The target was a bacterial protein of the cold-shock DNA-binding family, with the sequence: MLQEGKIKFFDSQKGFGFISPNEGNKDIFVHRNNVENLGFDQGLKDGEAVEFDVEETSKGLSAINVRSLA

The starting design was a 126-residue nanobody (VHH): QVQLVESGGGLVQAGDSLRLSCAASGRGFSYYDMGWFRQALGKEREFVAVIRWYGDDTYYTDSVKGRFTISRDNAKNTVYLQMNSLKPEDTAVYYCARVFPGLDDVEDYADNADYWGQGTQVTVSS

Predicted complex (target, then binder):
């Protein structure tokens, strides 16, 4: 189910970050590879609005199909 | 850049307590797992304790369970190790490490650490 949120933290060198969903209490892990149209070594900026789906993985919940709304 | 600075080590007698602190610089402290490791002279570095970024879950190596407590203060960017009932076998250099956050996997903390402190010596005399 598609959700919206804002980037809370993104480490562009390590290629991961966290999204604060607009609805819900928990930040959601995101890997760079799951962000649409993000170039190598690029990251998302703190506060950037995104839409995304949530997938349950063996390591927990992860954001997929992440797309900037800016 | 991230720096981790341990403090609180020293020379104590068996049965004493010590509290180690690890101050972290850099952004995003609250989004990483934090761990303590130790290395005795002539031995490989071994896992001691980890505290998860989410849910405050903690895990310990068997030899310290019930004696050591890991905790964190995200407002101060600091992780602690309370060490009670110290034994000579606890003598080591203790290292703080920042660990890549696992959503549910704790199998290999050392391999997922990206920054290490310089260490603080703990010596426990009999």
């Amino acid at each position: 189910m598609l959700q919206e949120g804002k980037i809370k933290f993104f480490d562009s060198q390590k290629g991961f970050g966290f999204i604060s969903p607009n609805e819900g209490n928990k930040d959601i892990f995101v890997h760079r590879n799951n962000v649409e149209n993000l170039g190598f070594d690029q990251g998302l900026k703190d506060g950037e609005a995104v839409e995304f789906d949530v997938e349950e993985t063996s390591k927990g919940l992860s954001a997929i199909n992440v797309r900037s709304l800016a | 850049q991230v720096q981790l600075v341990e403090s609180g080590g020293g020379l104590v007698q068996a049965g004493d307590s010590l509290r180690l602190s690890c101050a972290a610089s850099g952004r995003g402290f609250s989004y990483y797992d934090m761990g303590w490791f130790r290395q005795a002279l002539g031995k490989e570095r071994e896992f001691v304790a980890v505290i998860r970024w989410y849910g405050d879950d903690t895990y310990y190596t068997d030899s310290v369970k019930g004696r050591f407590t890991i905790s964190r203060d995200n407002a101060k960017n600091t992780v602690y190790l309370q060490m009670n009932s110290l034994k000579p076998e606890d003598t080591a250099v203790y290292y703080c490490a920042r660990v890549f956050p696992g959503l549910d996997d704790v199998e290999d903390y050392a391999d997922n650490a990206d920054y290490w402190g310089q260490g603080t010596q703990v010596t426990v005399s009999s």

It had no reliably modelled position on the target. All structures and outcomes here were computed rather than measured, so every statement about binding is a prediction from a modelled interface. Numbering runs sequentially along each chain, not by an antibody scheme, and residues belong to the nanobody unless marked as the target's. The template is the best design so far.

## Mutant 1: G28K/L103I

Neither G28 in CDR1 nor L103 in CDR3 had assignable contacts. With G28K/L103I in place, the target was predicted to be engaged less well than by the starting design. The pose stayed uncertain and offered no explanation.

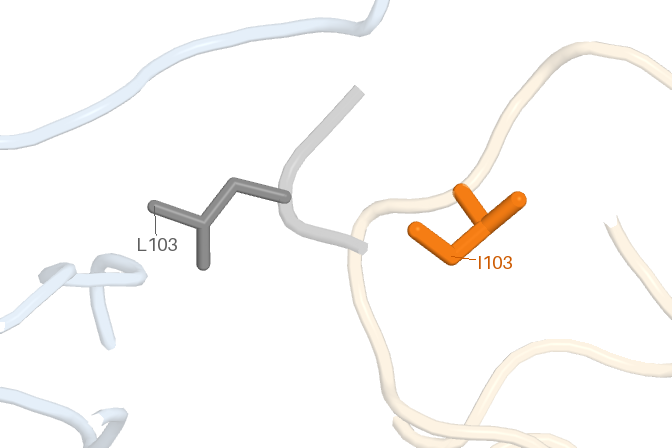
L103I, with the old binder overlaid on the new pose, the old side chain gray and the new orange; target residues, blue elsewhere, are too distant to appear. Only one of the repeated predictions is pictured each time, with dashes for its possible hydrogen bonds; the description keeps to bonds found in a majority of the models.

## Mutant 2: Y31A/Y32N

Two CDR1 tyrosines, their partners unknown, gave way to smaller residues. The predicted outcome was a loss of affinity. No dependable pose emerged, so the loss of aromatic surface was only a possible cause.

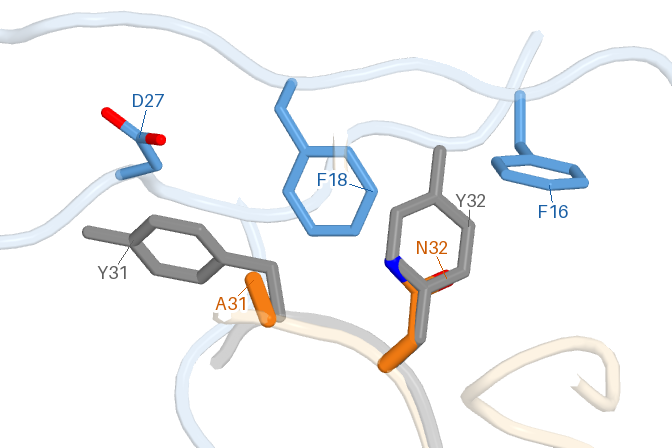
Y31A/Y32N near target F16, F18 and D27, with the old binder overlaid on the new pose.

## Mutant 3: Y31H/Y32G

The same tyrosines became histidine and glycine. Following Y31H/Y32G, the nanobody was expected to bind less tightly. It still could not be placed, and keeping a smaller ring at 31 had not sufficed.

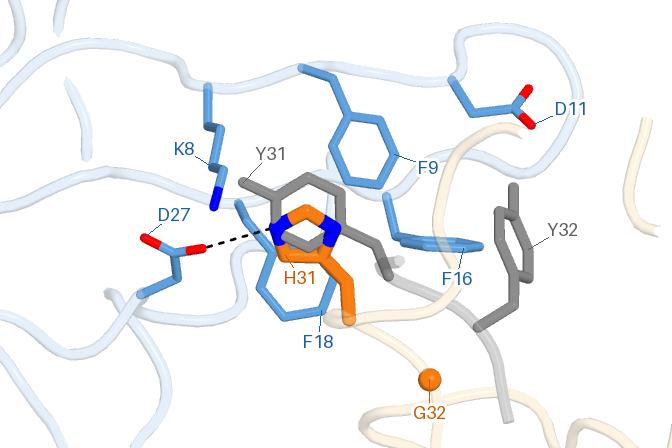
Y31H/Y32G with target K8, F9, D11, F16, F18 and D27.

## Mutant 4: Y31S/P101V

Y31 was changed together with P101 in CDR3, which also lacked defined contacts. With Y31S/P101V, the modelled binder held the target less firmly. Its placement remained unresolved, leaving the cause open, and the starting design stayed the template.

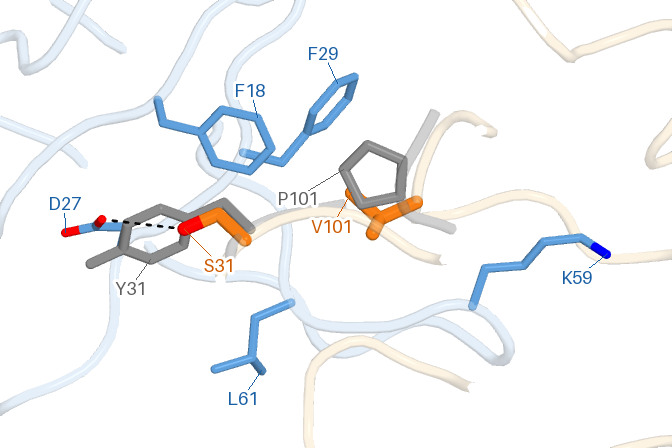
Y31S/P101V near target F18, D27, F29, K59 and L61, with the old binder overlaid on the new pose.

## Mutant 5: W53Y/V106P

W53 in CDR2 and V106 in CDR3 had no known partners. After W53Y/V106P, predicted affinity was higher, and this mutant became the template.

A credible pose appeared, with Y53 against F18 on a target strand and P106 making no lasting contact. Tyrosine may have fitted where tryptophan was too bulky, or proline may have stiffened CDR3; the two effects could not be separated.

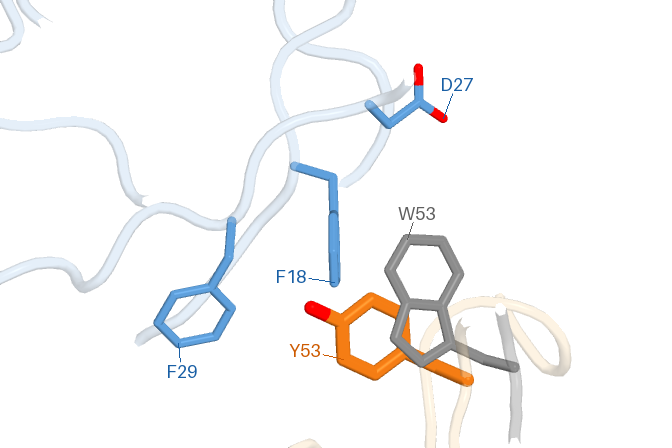
W53Y with target F18, D27 and F29.

## Mutant 6: F100P/G102H

In CDR3, F100 lay against target K14, F16 and F29, while the G102 backbone hydrogen-bonded to target K59. With F100P/G102H in place, predicted engagement was far better, and both mutations were carried forward.

P100 kept the contacts with target K14 and F16. H102 took over target F29, rested on target K59 and hydrogen-bonded to that lysine's backbone, while P101 reached target F18. The consecutive prolines plausibly shaped the loop to lie across the target's exposed phenylalanines, with histidine linking that patch to a neighbouring loop.

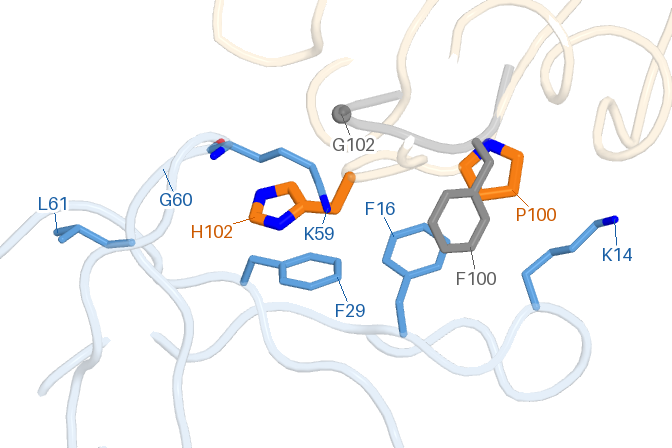
F100P/G102H with target K14, F16, F29, K59, G60 and L61.

## Mutant 7: G28F/N112E

G28 only grazed target F9, as N112 in CDR3 did target K14. The prediction for G28F/N112E was a gain of affinity, making it the template.

F28 packed against target K8 and F9, and E112 formed a salt bridge and a backbone hydrogen bond with target K14. Y54 gained target K59 and G60, although R27 lost its salt bridge to target D46 and D114 its packing on target K14. Added ring contact and a matched charge probably outweighed those losses.

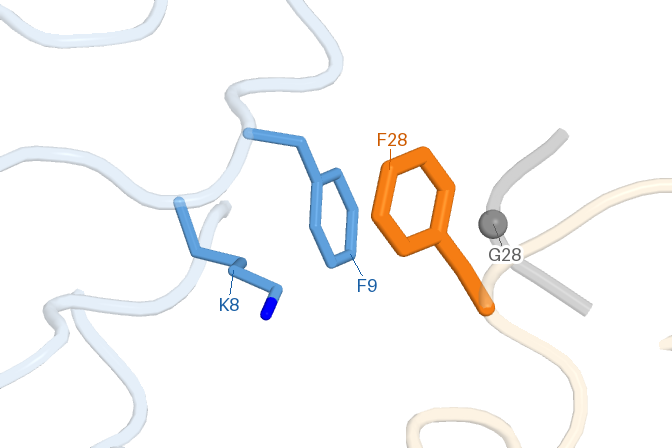
G28F beside target K8 and F9.

## Mutant 8: F28G/H102M

F28 covered target K8 and F9; H102 touched target F29, K59 and G60. Following F28G/H102M, binding was expected to be far weaker, and the template was kept.

G28 merely brushed target F9. M102 lay against target K14, F16 and F29, without histidine's hydrogen bond to target K59. Y54 and D104 also lost their hold on that lysine's loop. R27 picked up target F9 and D46, apparently too little to offset weakening at both sites.

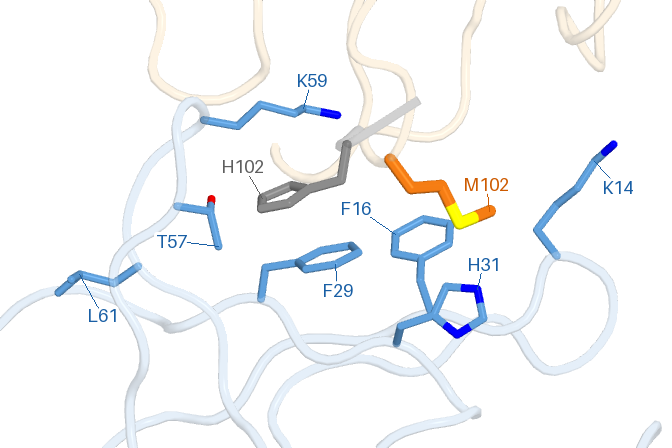
H102M among target K14, F16, F29, H31, T57, K59 and L61.

## Mutant 9: G55R/D108E

Neither G55 in CDR2 nor D108 in CDR3 touched the target consistently. With G55R/D108E, the binder was predicted to hold the target more firmly, and it became the template.

R55 just reached target E56, and E108 made no steady contact. Y31 gained target K8, and Y54 gained target S58. Charge attraction or a small settling of the pose may have helped, but the mutated residues' own contacts explained little.

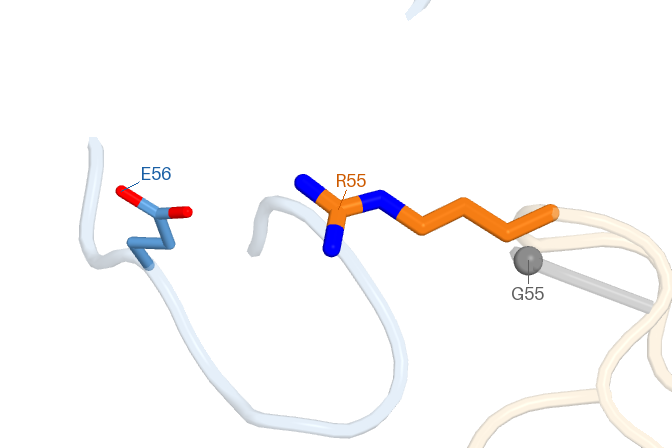
G55R near target E56.

## Mutant 10: Y31I/P101I

Y31 touched target K8, F9, F18 and D27, hydrogen-bonding to the aspartate, and P101 sat on target F16, F18 and F29. After Y31I/P101I, computed affinity was far lower.

The nanobody no longer had a reliable pose. Isoleucine offers neither tyrosine's flat ring and hydroxyl nor proline's backbone constraint, suggesting that hydrophobicity alone was insufficient at one or both positions.

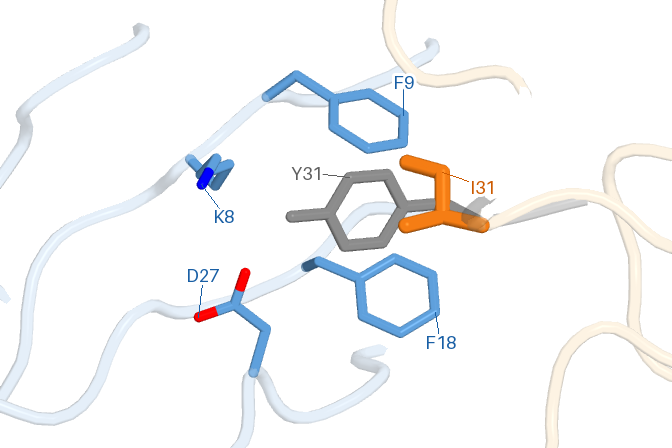
Y31I with target K8, F9, F18 and D27, the mutant overlaid on the template's pose.

## Mutant 11: Y53S/D57Y

Y53 rested on target F18, while D57, also in CDR2, skimmed target S58. With Y53S/D57Y in place, modelled engagement was far worse than the template's.

S53 lost its contact, and Y57 did no more than the aspartate had. The likeliest cost was removing the ring from target F18, which a ring at the periphery did not repay.

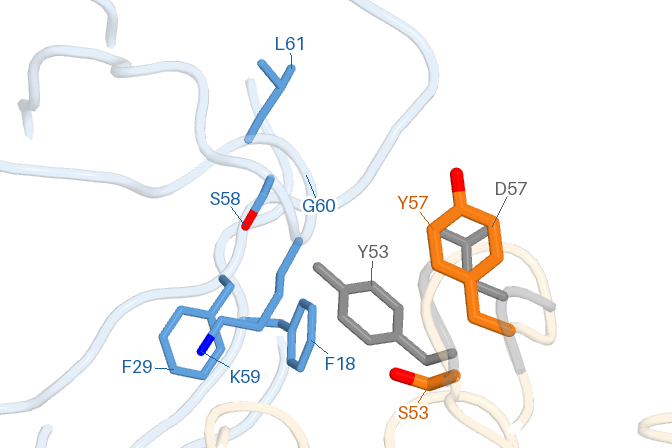
Y53S/D57Y with target F18, F29 and S58 through L61.

## Mutant 12: F28Y/D111N

F28 lay on target F9, and D111 in CDR3 scarcely met target K14. The predicted outcome for F28Y/D111N was essentially unchanged affinity, so the template stayed.

Both new residues reproduced the old contacts. Position 28 seemed to accept either ring, and the charge at 111 appeared to matter little.

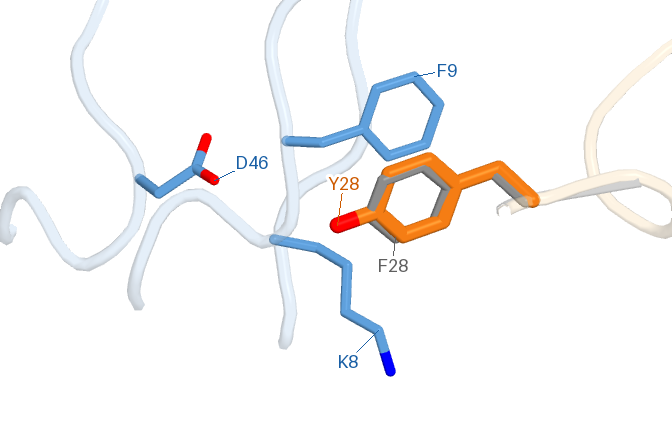
F28Y near target K8, F9 and D46.

## Mutant 13: Y32F/L103A

Y32 packed against target F9 and F16 and hydrogen-bonded to target D11; L103 grazed target K59. Following Y32F/L103A, the nanobody was expected to bind far less tightly.

F32 retained only target F16, and Y54 lost target S58, although A103 made a backbone hydrogen bond to target K59. The missing hydroxyl was a plausible cause, but the alanine could have contributed.

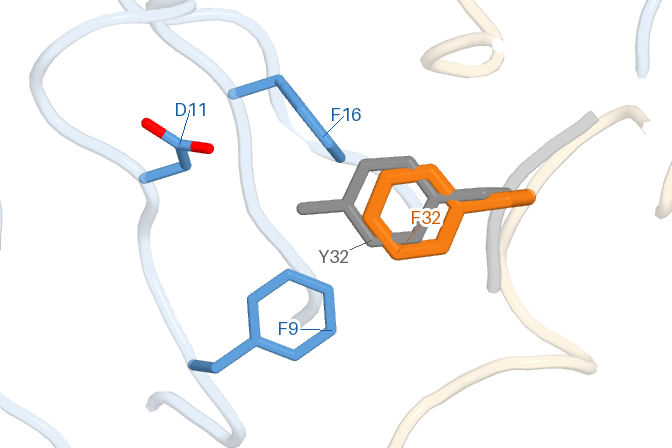
Y32F with target F9, D11 and F16.

## Mutant 14: Y32L/L103P

The same pair, Y32 on target F9, D11 and F16 and L103 near target K59, became leucine and proline. With Y32L/L103P, the binder's predicted hold was far weaker.

No trustworthy pose remained. Leucine removed both ring and hydroxyl, and another proline may have distorted CDR3.

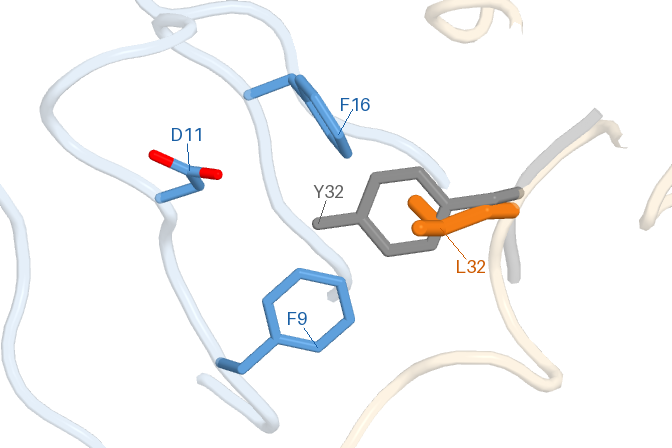
Y32L with target F9, D11 and F16.

## Mutant 15: P100L/E112I

P100 touched target K14 and F16, and E112 paired with that same lysine. After P100L/E112I, predicted affinity was much lower.

L100 kept proline's partners, but I112 disengaged. Y32 lost target F9 and D11, and P101 lost target F18, while R55 gained a salt bridge to target E56. Losing the charge at 112 and loosening the loop may both have unsettled the central contacts.

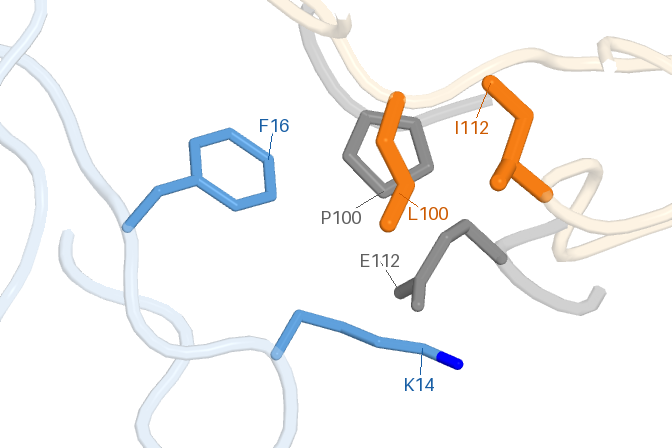
P100L/E112I beside target K14 and F16.

## Mutant 16: Y53F/H102G

Y53 contacted target F18, and H102 spanned target F29, K59 and G60. With Y53F/H102G in place, the target was engaged far less well in the model.

F53 still met target F18. G102 made a backbone hydrogen bond to target K59 but supplied none of histidine's packing, and Y31 and Y54 lost target K8 and S58, respectively. This pointed toward the missing imidazole, without excluding a role for the Y53 hydroxyl.

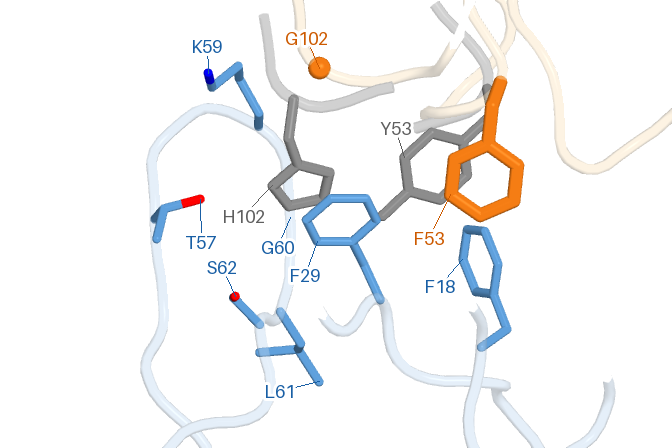
Y53F/H102G with target F18, F29, T57 and K59 through S62.

## Mutant 17: P100F/D114E

P100 lay against target K14 and F16, while D114 in CDR3 sat near the like-charged target D11. The prediction for P100F/D114E was a large loss of affinity.

Both replacements kept those neighbours, so the possible repulsion persisted. Hydrogen bonds from Y32 to target D11 and from the E112 backbone to target K14 disappeared, as did P101's contact with target F18. The resemblance to mutant 15 suggested that P100 helped position other residues.

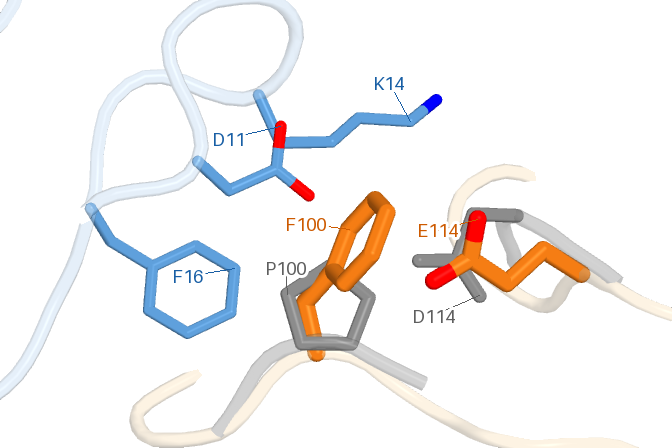
P100F/D114E with target D11, K14 and F16.

## Mutant 18: Y53A/D104T

Y53 sat on target F18, and D104 in CDR3 formed a salt bridge with target K59. Following Y53A/D104T, much weaker binding was expected.

A53 made no stable contact, and T104 touched target K59 without pairing its charge. Y54 lost target S58, and H102 lost target G60. Removing the ring and the salt bridge may each have contributed.

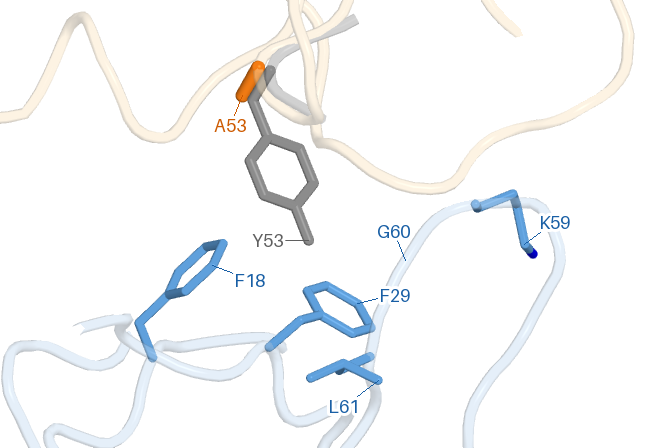
Y53A with target F18, F29, K59, G60 and L61.

## Mutant 19: Y32F/Y54D

Y32 engaged target F9, D11 and F16, while Y54 in CDR2 lay along target S58, K59 and G60. With Y32F/Y54D, the modelled binder held the target less firmly.

F32 kept both aromatic partners but again lacked the hydrogen bond to target D11. D54 found no steady contact, even with target K59. Either the lost bond or the lost loop packing could explain the decline.

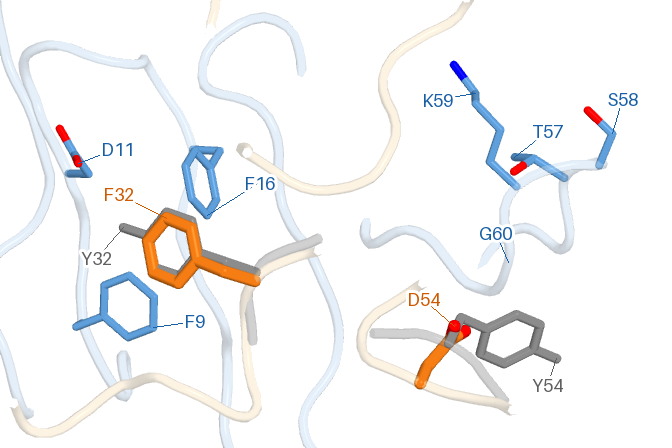
Y32F/Y54D with target F9, D11, F16 and T57 through G60.

## The resulting design

Mutant 9 was the best overall, with a confidently modelled interface and far better predicted binding than the start. It carried G28F/W53Y/G55R/F100P/G102H/V106P/D108E/N112E.

Its sequence was: QVQLVESGGGLVQAGDSLRLSCAASGRFFSYYDMGWFRQALGKEREFVAVIRYYRDDTYYTDSVKGRFTISRDNAKNTVYLQMNSLKPEDTAVYYCARVPPHLDDPEEYADEADYWGQGTQVTVSS

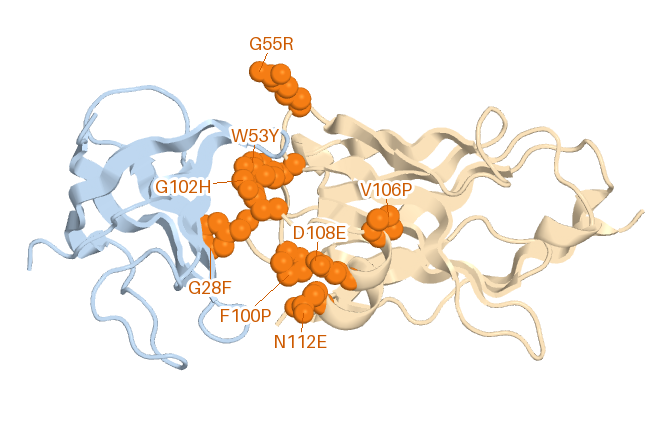
The final complex, with the target pale blue, the binder pale orange and side chains differing from the start as orange spheres.

The predictions favored covering the target's strand phenylalanines, F9, F16, F18 and F29, with rings. That meant phenylalanine or tyrosine at binder position 28, tyrosine at 53, prolines at 100 and 101, and tyrosines at 31 and 32, which also hydrogen-bonded to target D27 and D11, respectively. Around this patch, they favored H102 and Y54 against the target's K59 loop, and an acidic partner for each loop lysine: D104 for target K59 and E112 for target K14.

Because mutations came in pairs, these individual preferences remained inferences. The models argued against shrinking the contacting rings or exchanging them for aliphatic chains, removing the Y32 hydroxyl, replacing P100 or P101 with bulkier residues, and neutralizing the acids that paired with the target's lysines.